Antibody variants against a TipAS antibiotic-recognition domain

The target was a TipAS antibiotic-recognition domain-containing protein from Lactobacillaceae: MSKKKAKKQAKVEKQISDQYGDQEVKQSQQNWNSYSDEKKAAIIKESNEIFVDLAKLKDEDPDSEKVQQLMVRWHQFLLNFYNPSIELLRGLNEMYADDPKFKKKFEKIDPDLPDFLHASIDTYVDKLEDQWVEENQNTLDNEL

The starting binder was an antibody Fv, its heavy chain (HC) and light chain (LC) each numbered sequentially: VH: QITLKESGPTLVKPTQTLTLTCTVSGFNVDLHTLHWIRQPPGKALEWLGVIYLFFVTFYNAAFMSRLTITKDNSKNQVVLTMNNMDPVDTATYYCARTKPKQFALEYWGQGTLVTVSS VL: DIQMTQSPSSLSASVGDRVTITCKASQDISNYLAWYQQKPGKAPKLLIYDASSRATGVPDRFSGSGYGTDFTFTISSLQPEDIATYFCQQQDDLPETFGQGTKLEIK

The two are predicted to dock like this:
Amino acid sequence: MSKKKAKKQAKVEKQISDQYGDQEVKQSQQNWNSYSDEKKAAIIKESNEIFVDLAKLKDEDPDSEKVQQLMVRWHQFLLNFYNPSIELLRGLNEMYADDPKFKKKFEKIDPDLPDFLHASIDTYVDKLEDQWVEENQNTLDNEL
Amino acid sequence: QITLKESGPTLVKPTQTLTLTCTVSGFNVDLHTLHWIRQPPGKALEWLGVIYLFFVTFYNAAFMSRLTITKDNSKNQVVLTMNNMDPVDTATYYCARTKPKQFALEYWGQGTLVTVSS
Amino acid sequence: DIQMTQSPSSLSASVGDRVTITCKASQDISNYLAWYQQKPGKAPKLLIYDASSRATGVPDRFSGSGYGTDFTFTISSLQPEDIATYFCQQQDDLPETFGQGTKLEIK
């Protein structure tokens, strides 16, 4: 990989992180603090239902429309707290797969869920990153 | 270069609230898991709690009723608050971070000694 | 809570000796065990993670082994700079717990 191509990729990753992280964090934090206890409980129940539903699709391709629609629901669930950057979504995915305390939670739903969840989120986040690059390609090319 | 540094009062009176700040450099605090651990003089390390990504926190049950851990992304800090301090809480307090994809505590602050006495 | 029992609590050895410290977990923790070195007045330093993997920059004389409940930490040839207290830690379940430590001294 050329030095210019590596510099372009690093700038893209930083701009994605800065853009999604800072702006969306403030908006989502306001939303959660305003919710009643009943609404908070319903949001947490939705998260559990997402993972249960995902386990039912474990034989599907992670890239399938059904699986990716569940990833949209998972991402929307996170927005009740704040809107995570793409980098934070990848970090959360690694935490789910690697930390034994979270891994055990998902294994309890289905033994195959940790690996399937990891692949499904990874596919989803790759698509988000690709879409962002496509939408911002003209600006990136002009700056480099 | 990754660094962590604990700061706050070194002397606290019984019943007062302790607030310690872990200031980090070389990484974004929001993207990493940080722990608070303490060590009474001459004794074993005691795990106090952890703050994961996305505000997820867990506390040692022995301290849960008086312990709060928070992140402040704008200042790249993790804050420990411990209410109702007692002389038995005299210890060196550490913040520590895991290596990515690892659970072991690879990065530690230098620690700060907090003495609780009249 | 998972209890971590280290043995011995203190140890005196000569330079060049092989030193062995054990750690026993009160329940199966798989390989989620780390070993730390702590010198007086300093923060702990990670030596071993995942029971047997050396952390970056840790000399080859330090090694770990074990799985489940019984874990061993070994210094193959003790050096003067290895005087410290050594701790194990489990990270399988919360609260994460430490062994009581083994104080290592030179004869």

All structures and binding changes here were computed, not measured.

Round 1 tried HC Y52I in CDR-H2, where the tyrosine lay against target M95, D99 and F102 and hydrogen-bonded to D99. With this substitution, predicted affinity fell sharply. The variant could not be placed reliably on the target, but losing both ring and hydroxyl probably cost packing and the hydrogen bond.

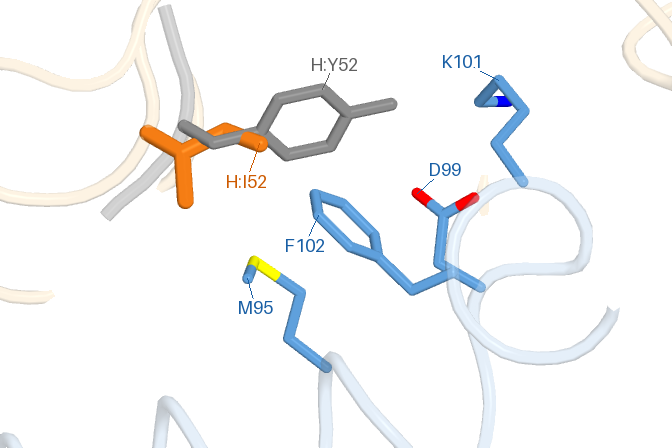
HC Y52I overlaid on the parent pose near target M95, D99 and F102, with the old side chain gray, the new one orange and target residues blue. Only one of the repeated predictions is pictured each time, with dashes for its possible hydrogen bonds; the text counts only contacts that most of the models share.

Round 2 tried HC L31K in CDR-H1, replacing a leucine that touched target E87 and L88. The substitution yielded a looser predicted binder. Its pose was uncertain; perhaps a positive charge near E87 could not repay the loss of hydrophobic contact with L88.

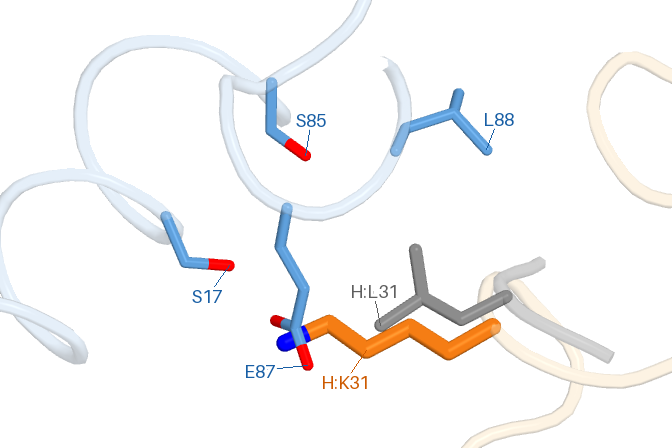
HC L31K overlaid on the parent pose near target E87 and L88.

Round 3 changed the same leucine, beside target E87 and L88, to tyrosine. For the HC L31Y variant, computed affinity declined. No dependable pose emerged, though a bulky ring may have fitted less well than leucine.

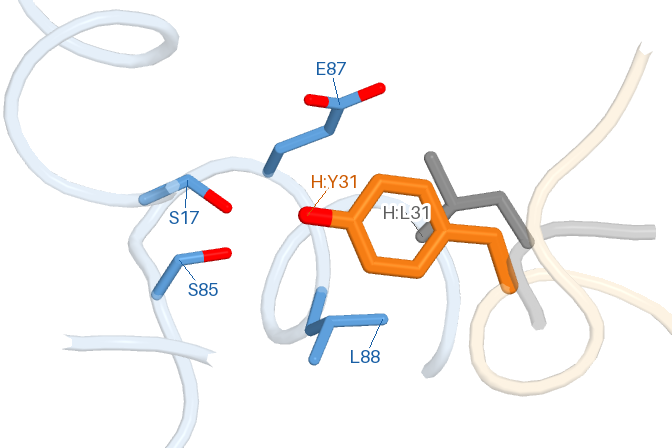
HC L31Y with target S17, S85, E87 and L88.

Round 4 tried HC F103L in CDR-H3, where phenylalanine rested on target P100. When it was applied, binding was predicted to strengthen greatly, and the variant became the parent sequence. Leucine touched both target D99 and P100, while HC V56 and F58 gained contact with target F102. The smaller side chain probably let the heavy chain settle closer.

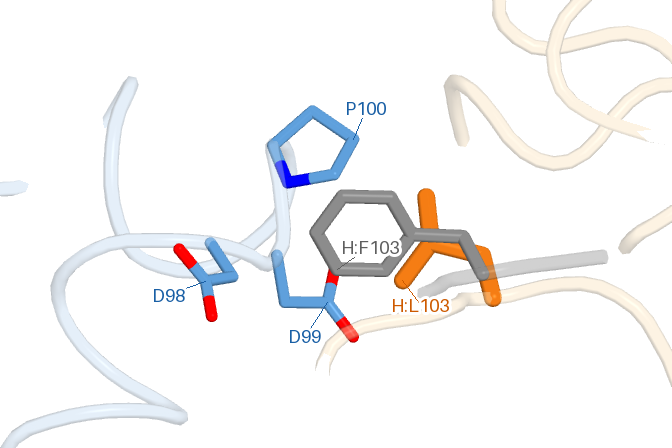
HC F103L with target D98, D99 and P100.

Round 5 tried HC D30L in CDR-H1. The aspartate, initially hydrogen-bonded to target Y82, now only grazed Y82 and L88. With leucine, the binder was expected to bind far less avidly. The new residue brushed target V25, and HC L53 lost contact with target L88. Aspartate may have helped position the loops, since its light contacts hardly explained so large a loss.

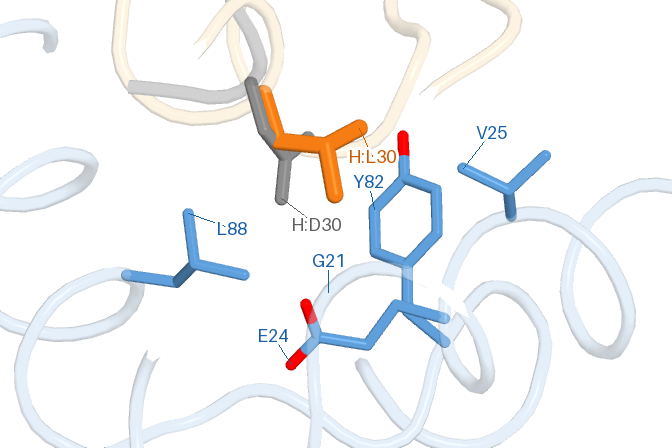
HC D30L with target V25, Y82 and L88.

Round 6 tried HC Y52F, keeping the ring that met target M95, D99 and F102 but removing the hydroxyl bonded to D99. With this substitution, modelled affinity dropped steeply. The pose was unreliable, but so small a chemical change pointed to the hydroxyl as important.

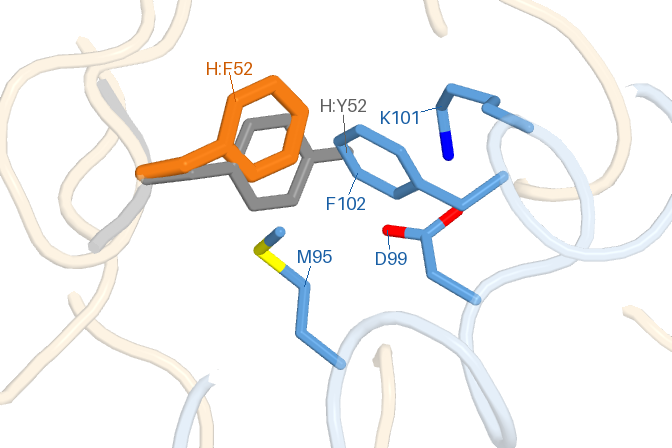
HC Y52F overlaid on the parent pose near target M95, D99 and F102.

Round 7 tried HC L53W in CDR-H2, where leucine sat against target L88 and G91. Applied to the parent sequence, it yielded a much looser predicted binder. No trustworthy pose was found; tryptophan was plausibly too large for a spot so close to the target helix.

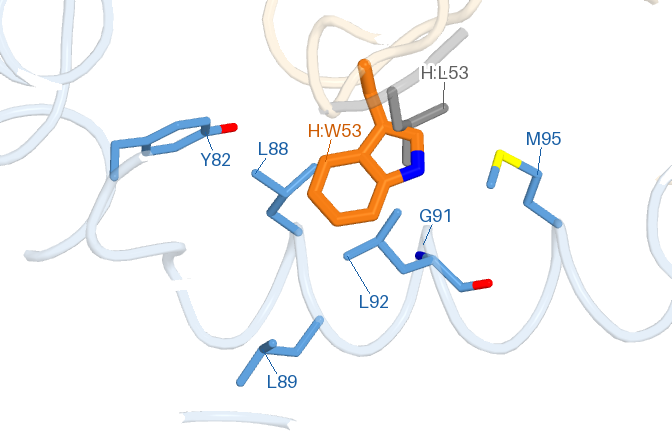
HC L53W overlaid on the parent pose near target L88, G91 and L92.

Round 8 tried HC L31D at the leucine touching target E87 and L88. For this variant, predicted affinity declined severely. Its placement was uncertain, but aspartate would have given up hydrophobic contact and might also have repelled target E87.

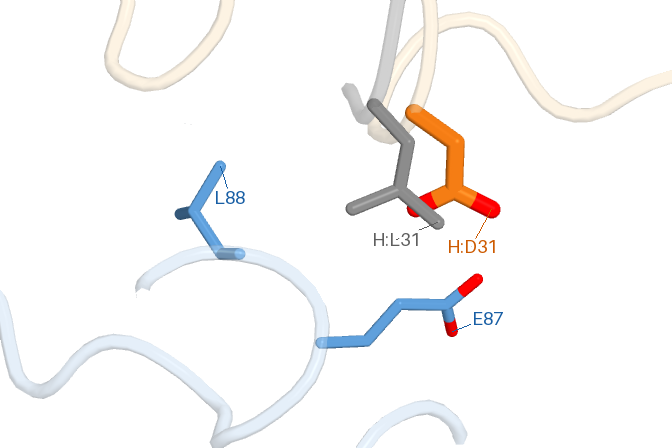
HC L31D overlaid on the parent pose near target E87 and L88.

Round 9 tried HC D30V at the aspartate skimming target Y82 and L88. When it was applied, modelled binding weakened greatly. No reliable pose showed why, although valine and leucine together suggested that hydrophobic side chains could not fill the aspartate's role.

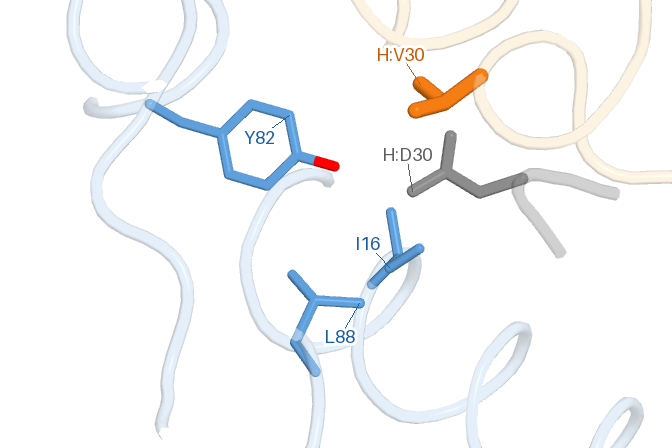
HC D30V with target I16, Y82 and L88.

Round 10 tried HC F54E in CDR-H2, where the ring nestled among target L78, F81, Y82, P84, L88 and L92. With glutamate, the binder was expected to bind less avidly. The new side chain made only glancing contacts, including target L78, F81 and L92, while HC L31 lost target E87 and HC L53 lost target G91. A charge probably suited this hydrophobic pocket poorly.

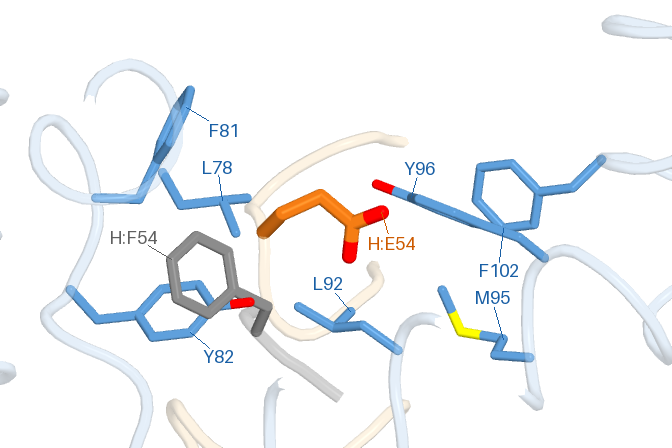
HC F54E with target L78, F81, Y82 and L92.

Round 11 tried HC Y52H at the tyrosine contacting target M95, D99 and F102. With this substitution, computed affinity fell far below that of the parent sequence. Histidine still touched M95 and F102 but lost D99, hydrogen bond included. As with isoleucine and phenylalanine, the likely deficit was a donor able to reach that aspartate.

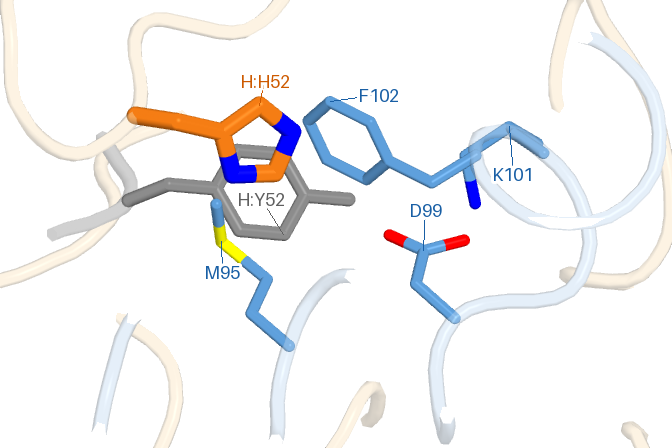
HC Y52H with target M95, D99, K101 and F102.

Round 12 tried LC L94V in CDR-L3, where leucine leaned on target K101. The substitution yielded a tighter predicted binder and joined HC F103L in the parent sequence. Valine kept the same contact. Elsewhere, HC D30 settled against target Y82, HC F54 gained a backbone hydrogen bond with that tyrosine, and HC K101 formed a salt bridge with target E94. HC L31, L53 and F55 lost contact with target E87, G91 and Y82, respectively. The shorter side chain may have allowed a favorable shift of the whole binder.

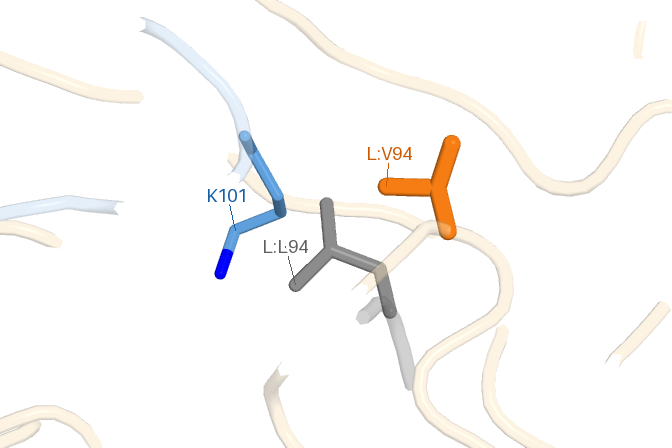
LC L94V with target K101.

Round 13 tried HC V56M in CDR-H2, where valine touched target F102. For this variant, predicted affinity improved, and it became the parent sequence. Methionine kept F102 and also reached target Y96, presumably because its longer, flexible side chain could extend across both aromatic residues.

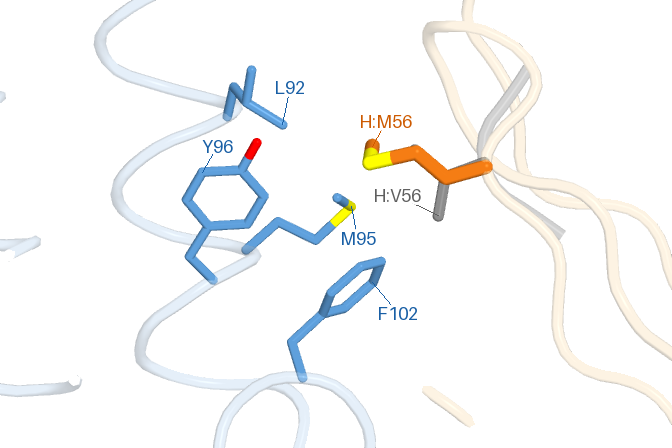
HC V56M with target L92, M95, Y96 and F102.

Round 14 tried HC F54I. The phenylalanine occupied the pocket of target L78, F81, Y82, P84, L88 and L92, with a backbone hydrogen bond to Y82. When the substitution was applied, binding was predicted to weaken greatly. Isoleucine retained only L92. The hydrogen bonds from HC D30 to target Y82 and from HC Y52 to target K101 disappeared, as did the contact of HC M56 with target Y96, although LC Q91 gained a backbone hydrogen bond with target K101. Hydrophobicity alone seemed insufficient, and the pocket probably needed the ring's size and shape.

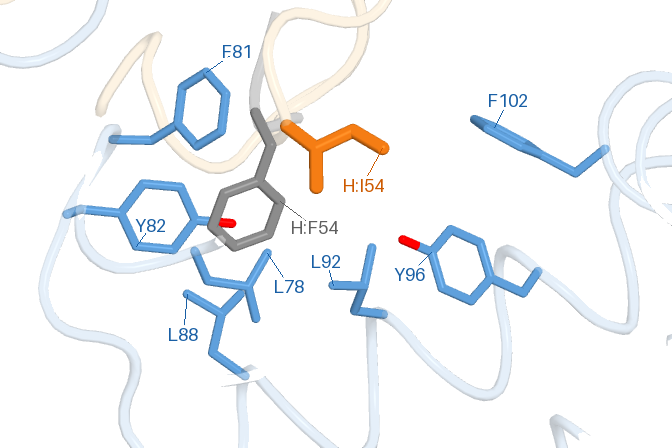
HC F54I with target L78, F81, Y82, L88 and L92.

The best design carried HC F103L/V56M and LC L94V, and its predicted binding was far stronger than at the start: VH: QITLKESGPTLVKPTQTLTLTCTVSGFNVDLHTLHWIRQPPGKALEWLGVIYLFFMTFYNAAFMSRLTITKDNSKNQVVLTMNNMDPVDTATYYCARTKPKQLALEYWGQGTLVTVSS VL: DIQMTQSPSSLSASVGDRVTITCKASQDISNYLAWYQQKPGKAPKLLIYDASSRATGVPDRFSGSGYGTDFTFTISSLQPEDIATYFCQQQDDVPETFGQGTKLEIK

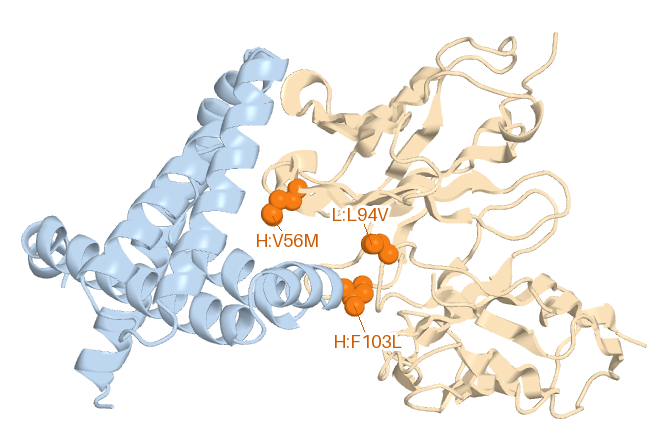
The final complex, with the target pale blue, the binder pale orange and side chains that differ from the start as orange spheres.

Overall, the predictions favored an interface centered on CDR-H2: an aromatic HC F54 in the pocket around target L78, F81 and L92, a tyrosine at HC 52 donating a hydrogen bond to target D99, and a long, flexible HC M56 reaching target Y96 and F102. Around this core they preferred leucines at HC 31 and 53 against target L88, aspartate at HC 30, and the smaller aliphatic side chains HC L103 and LC V94 beside target P100 and K101. Salt bridges joined HC K101, LC D92 and LC E96 to target E94, K104 and K101, respectively, though no substitution tested them directly. The predictions disfavored charge at HC 31 or 54, bulky rings at HC 31, 53 or 103, aliphatic replacements at HC 30 or 54, and loss of the HC Y52 hydroxyl.